# Side-chain changes in a minibinder against an Actinomycetes protein

The binder covered a short, aromatic β-strand and its neighbouring loops on the target, an unannotated protein from an Actinomycetes bacterium, or possibly one domain of it. The 89-residue starting design paired its first strand with this target strand, while two helices and a loop met the surrounding surface. All structures and binding outcomes described here were computed, and none rests on a measured affinity.

Target sequence: MIGAQFADANLSSSYFFMADLTGASLVRSNLSNANLQQTLLSGADLTGANLSGSYAYGSDLSAATLRSVNLANANMQNVNFSQADMTGANTSGAYFFGSTWMNTTCPNGVAISTECPV

Starting binder sequence: SEARRARRALEEALARFRRSLRERGAEDALPGPAPPPRPGEPGLLAFYDPFERTAYVILYNKDGSVRALKEGDVERSEVARMIAEVLRQ

Modelled complex:
């Protein structure tokens, strides 16, 4: 499926339980307080998106572009961040317990194959 | 109204899904509640039940109109197509 186009969308408090949004464009979208539990977002472009306060437990963000994303106070437990680019992400107050980090570009711009310093 | 029926169907589906998870001892995977519609703001609800192979999508538009789809016998990947369909104006 071609990636769905949600650039600049206001999706605050939206609900995406078990949705498949692989490859979607969510550039500059507002996903604050959204429920993204178990959502497939592999390869999605979330550049500049607002995910503050979101609940993404168990989601797949592998290979996602998360440059400058706002993750403040987000629940990112058990998330797959392998190969994701998180350069410039705001991770203040976010929870990352149980997440997978392999070849991830960290918020400080450094690519590592272990847990990012957050 | 159609909006109320669609919301009720989604809520009933979530309740069934939560019961199925509890019966399997998978309480740590329970979905959170679906949020109520917000006045004057668009809202999108999408849910896929893998036990029933059924997808639900509800779009609350800014003008107060609602688009809703329910499709049985579908794979999880169909949710994105359903979302695109409700967003088509």
């Amino acid at each position: 499926m071609i990636g769905a186009q949600f650039a600049d969308a206001n999706l605050s408090s939206s609900y995406f339980f078990m949705a498949d949004l692989t490859g979607a464009s969510l550039v500059r979208s507002n996903l604050s307080n959204a429920n993204l539990q178990q959502t497939l977002l592999s390869g999605a472009d979330l550049t500049g998106a607002n995910l503050s306060g979101s609940y993404a437990y168990g989601s797949d963000l592998s290979a996602a572009t998360l440059r400058s994303v706002n993750l403040a106070n987000a629940n990112m437990q058990n998330v797959n961040f392998s190969q994701a680019d998180m350069t410039g992400a705001n991770t203040s107050g976010a929870y990352f317990f149980g997440s997978t980090w392999m070849n991830t570009t960290c918020p400080n711009g450094v690519a590592i194959s272990t847990e990012c310093p957050v | 109204s159609e909006a109320r029926r669609a919301r009720r169907a989604l809520e009933e589906a979530l309740a069934r899904f939560r019961r199925s998870l509890r019966e399997r001892g998978a309480e740590d995977a329970l979905p959170g509640p679906a949020p109520p519609p917000r006045p004057g703001e668009p809202g999108l609800l999408a849910f896929y039940d893998p036990f029933e192979r059924t997808a639900y999508v509800i779009l609350y538009n800014k003008d107060g109109s609602v688009r809703a789809l329910k499709e049985g016998d579908v794979e999880r990947s169909e949710v994105a197509r359903m979302i695109a369909e409700v967003l088509r104006q």

Each variant was compared with the parent sequence, the best design at that point. Target residues are marked as such, and all others belong to the binder.

1. L14->Y + V79->N + I83->K altered both helices. L14 had grazed target Y15, V79 had rested on target A19, and I83 had packed against target F6 and F16. The variant was a far poorer predicted binder and could not be placed reliably on the target. Polar side chains at 79 and 83 probably suited this nonpolar patch badly.

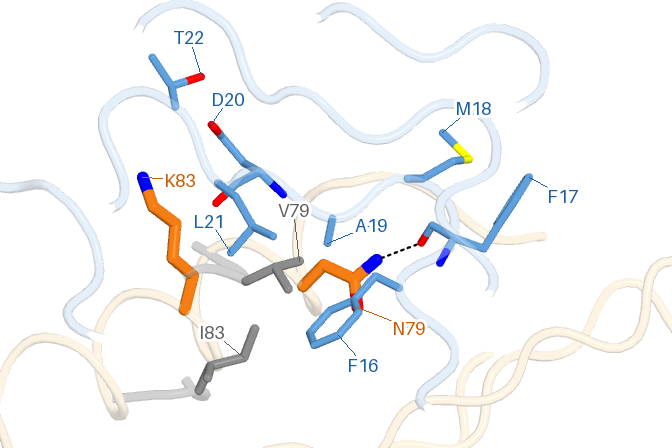
I83->K + V79->N, with old side chains in gray, new ones in orange and target residues F16 to T22 in blue. Each close-up shows one of several predicted models, with close polar atoms joined by dashes; the discussion ignores those that don't recur across predictions.

2. L14->K + R76->K replaced the leucine near target Y15 and a second-helix arginine. R76 had hydrogen-bonded to the backbone of target M18 and Q38 and lain against target M18, D20 and L40. The pair was predicted to destabilize the complex, and no dependable pose emerged. Lysine kept the positive charge but may have been unable to reproduce the guanidinium group's hydrogen bonds.

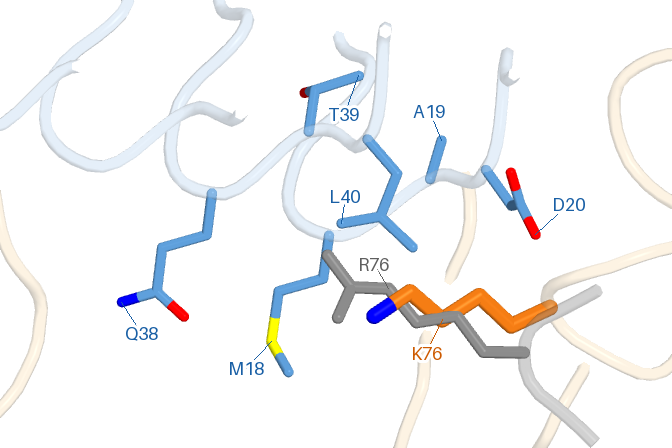
R76->K beside target M18, D20, Q38 and L40.

3. In L14->I + R76->H + L87->M, the same two positions changed along with L87, a second-helix contact of target F6. Predicted binding was much poorer, and the binder's placement was uncertain. Histidine was perhaps too short to reach the arginine's backbone partners.

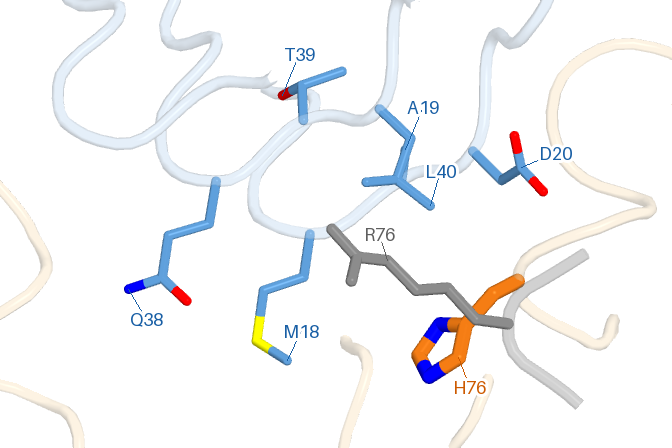
R76->H with target M18, D20, Q38 and L40.

4. P31->S + R76->K combined the lysine at 76 with replacement of a loop proline that had lain on target F17. This combination was predicted to destabilize the complex greatly and gave no trustworthy pose. Because variant 2 shared the lysine and lost less, serine at 31 may have been costlier than lysine at 14.

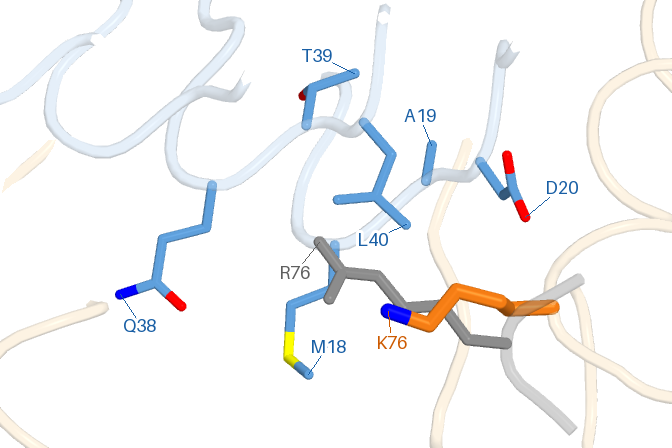
R76->K among target M18 to D20 and Q38 to L40.

5. P31->A + P50->L + R76->V exchanged the arginine and two loop prolines, which had touched target F17 and M18, respectively. A far poorer predicted binder resulted, with no well-defined interface. Valine's side chain cannot form hydrogen bonds, and removing the prolines may also have loosened the loops.

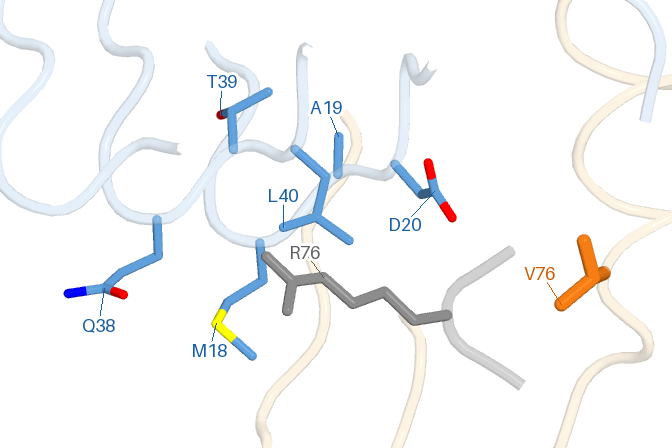
R76->V, overlaid on the parent's pose, near target M18, D20 and Q38.

6. A34->M + P35->Q + R76->I changed two loop residues resting on target Y15, together with the arginine. The variant was a poorer predicted binder of uncertain orientation. Every replacement of R76 had accompanied a loss, which suggested that its contacts mattered, although it was never changed alone.

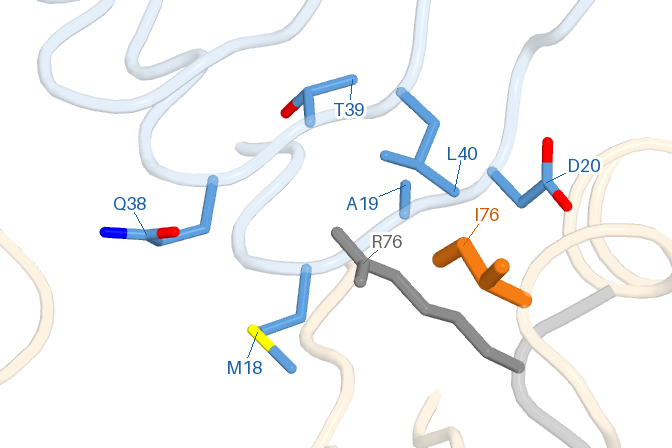
R76->I, overlaid on the parent's pose, near target M18, Q38 and L40.

7. F17->Y + A34->S + A80->P involved the first helix, loop and second helix. Binder F17 had packed against target F17 and A34 against target Y15, while A80 had brushed target M1 and D20. Predicted stability was essentially unchanged, so the starting design remained the parent sequence. Y17 reached target F17 and M18, P80 met target D20, and S34 only skimmed target Y15. L44 gained a backbone hydrogen bond to target S14, whereas Y48 lost its bond to target F17. These gains and losses may have cancelled.

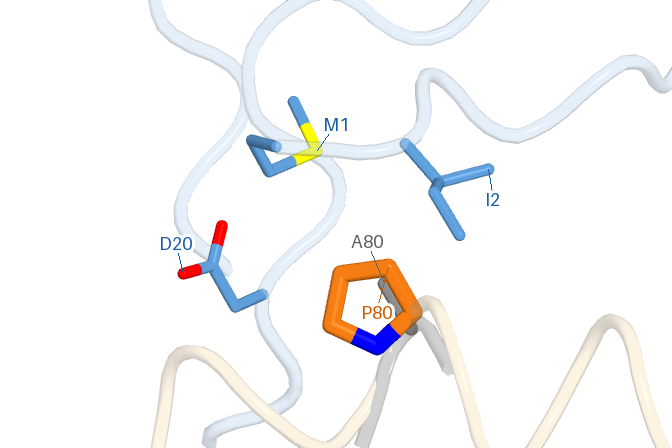
A80->P with target M1, I2 and D20.

8. Of the residues changed in L10->M + G32->L + L45->V, first-helix L10 had made no lasting target contact. Loop residue G32 had formed backbone hydrogen bonds to target Y15 and Q37, and strand residue L45 had rested on target Y15. The changes were predicted to stabilize the complex greatly, and this variant became the parent sequence. L32 kept the hydrogen bonds and added packing against target Y55, V45 still met target Y15, and M10 remained unengaged. Elsewhere, L14, F17 and A84 gained contacts with target F17, M18 and F6, respectively. Covering a tyrosine ring with leucine plausibly helped, but its share was not isolated.

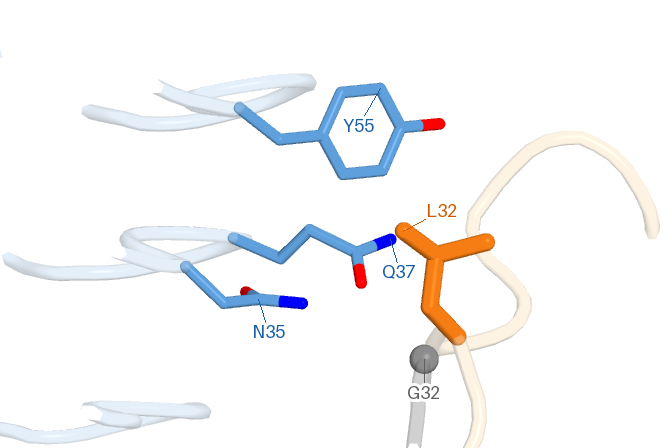
G32->L beside target N35, Q37 and Y55.

9. A34->W + A46->I + V79->M enlarged three side chains. A34 had touched target Y15, V79 had touched target A19, and A46 had paired backbone to backbone with target Y15 and F17. The result was a much poorer predicted binder with no reliable pose. Added bulk may have crowded the paired strands or their surroundings.

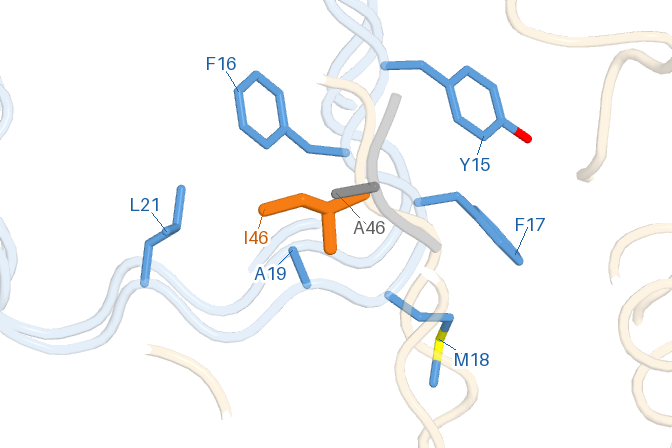
A46->I, overlaid on the parent's pose, with target Y15 to A19 and L21.

10. L32->F + V45->Y placed aromatic rings where L32 had engaged target Y15, Q37 and Y55, and where V45 had met target Y15. Together they were predicted to destabilize the complex. Y45 kept its contact and L44 gained a backbone hydrogen bond to target S14, but F32 made no persistent contact. L30 lost its bond to target Q37, and the recently added packing of L14 and F17 disappeared. The larger rings may have displaced the loop.

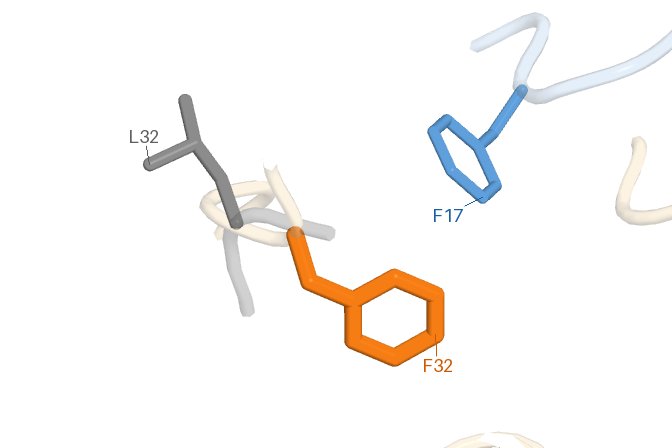
L32->F near target F17, with the old binder overlaid on the new pose.

11. A80->L + L87->M modified the second helix, where A80 now rested on target L21 and L87 on target F6 and L11. Predicted binding fell sharply, and the pose was left in doubt. Leucine may have been too large at 80, or flexible methionine may have fitted less well at 87.

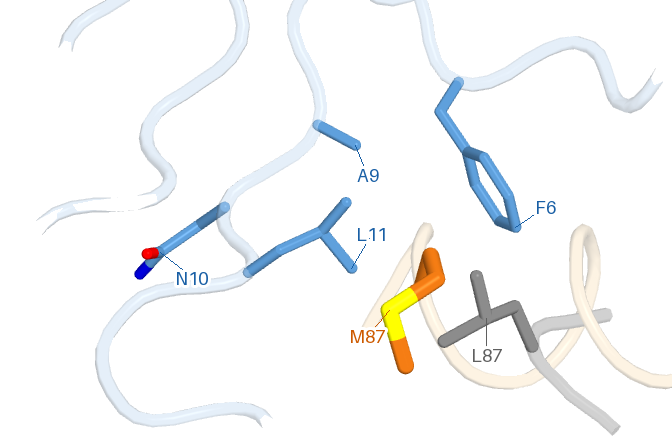
L87->M with target F6, A9, N10 and L11.

12. In V45->L + V79->I + R88->E, the valines had contacted target Y15 and A19, respectively, while second-helix R88 had no regular target partner. This variant was a poorer predicted binder. The new residues showed the same contact pattern, which left the loss unexplained.

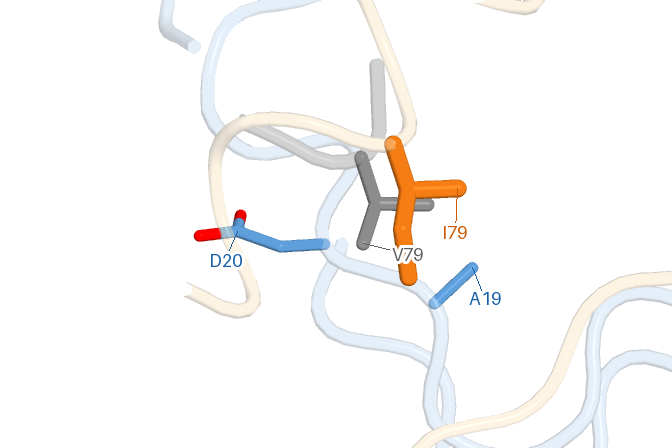
V79->I beside target A19 and D20.

13. F17->R + L30->A + V79->I replaced a phenylalanine lying on target F17 and M18, a loop leucine with a backbone hydrogen bond to target Q37, and the valine on target A19. The set was predicted to stabilize the complex and was carried forward. R17 only grazed target F17 and Q38, but A30 and P31 met target Y57, and I79 extended its packing to target D20. P33 replaced P31 against target F17, and A34 gained a backbone bond to target Y15 as L32 lost its bonds. Since I79 also appeared in variant 12, the gain may have depended on the rearranged loop.

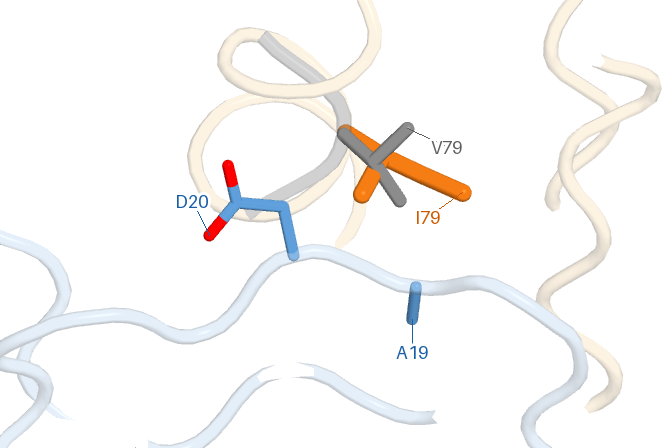
V79->I with target residues A19 and D20.

14. S20->E + G43->L + E78->D changed residues of the first helix, first strand and second helix, none in sustained contact with the target. The changes were predicted to destabilize the complex. L43 lightly touched target N10, S12 and S14, and the acidic residues stayed off the interface. These contacts offered no clear cause.

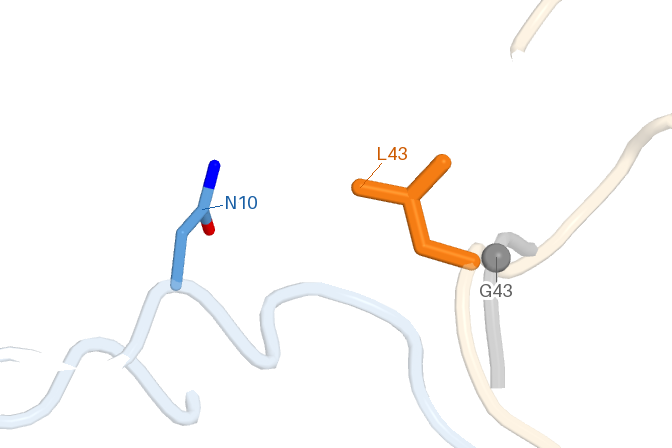
G43->L near target N10.

15. P36->E + G43->L replaced a loop proline, by then resting on target Y15, and the same unengaged glycine. The variant was a far better predicted binder and became the parent sequence. E36 had no steady target partner, and L43 merely brushed target S13 and S14. L14 gained packing on target Y15, A30 formed a backbone bond to target Q37, and P31 returned from target Y57 to target F17. The contacts that P33 and A34 had gained in variant 13 were lost. Given the outcome with L43 in variant 14, removing the rigid proline may have let the loop settle more favorably, though neither change was tested alone.

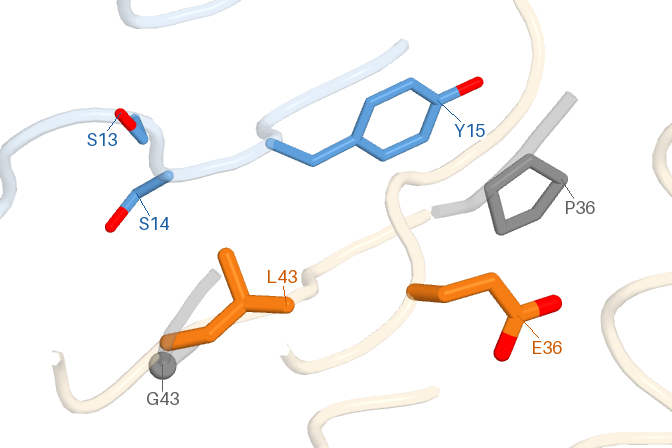
G43->L + P36->E with target S13, S14 and Y15.

16. P33->L + L43->I changed a loop proline that had skimmed target Y15 and the leucine bordering target S13 and S14. The pair was predicted to destabilize the complex severely. Both new residues made only glancing contacts, L44 gained a backbone bond to target S14, and L14 lost its packing on target Y15. Such small shifts did not explain so large a loss.

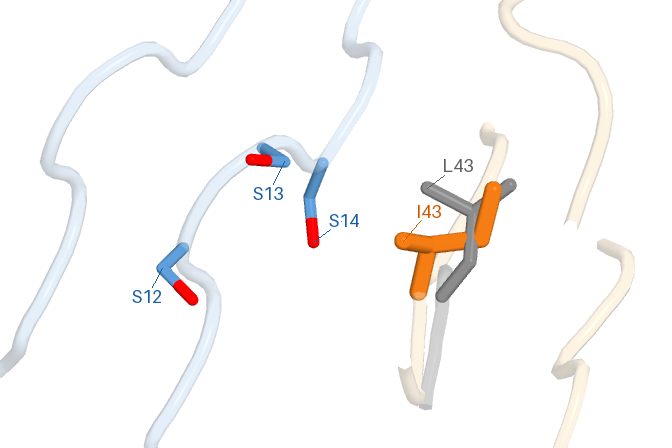
L43->I beside target S12, S13 and S14.

Variant 15 was the best design overall and a far better predicted binder than the start. It carried L10->M + F17->R + L30->A + G32->L + P36->E + G43->L + L45->V + V79->I. In its confidently modelled interface, L32 again formed backbone bonds to target Y15 and Q37, R17 lay on target F17, and D28 met target Y57.

Final binder sequence: SEARRARRAMEEALARRRRSLRERGAEDAAPLPAPEPRPGEPLLVAFYDPFERTAYVILYNKDGSVRALKEGDVERSEIARMIAEVLRQ

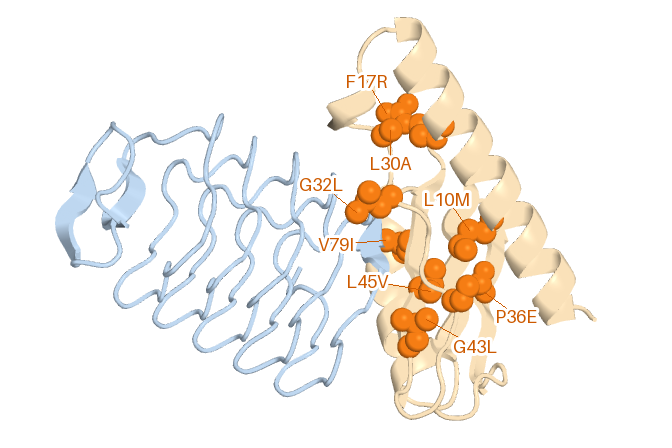
The final complex, with the target in pale blue, the binder in pale orange and side chains differing from the start as orange spheres.

The predictions favored a binder that paired the backbone of L44, A46 and Y48 with target Y15 and F17, keeping a small side chain at 46. Around this strand, they favored largely nonpolar cover for the target's aromatic rings: L14, P31, A34, P35, V45 and F47 over target Y15 and F17, leucine at 32 on target Y55, and I83 and L87 on the patch formed by target F6, L11 and F16. Arginine was preferred at 76, where it bridged the backbone of target M18 and Q38, and the best design combined isoleucine at 79 with glutamate at 36 and leucine at 43. The predictions disfavored variants that replaced R76, P31 or P33, put polar residues at 79 and 83, introduced aromatic rings at 32 and 45, or placed bulky side chains at 34, 46 or 80. Because every variant combined changes, each of these positional preferences remained an inference.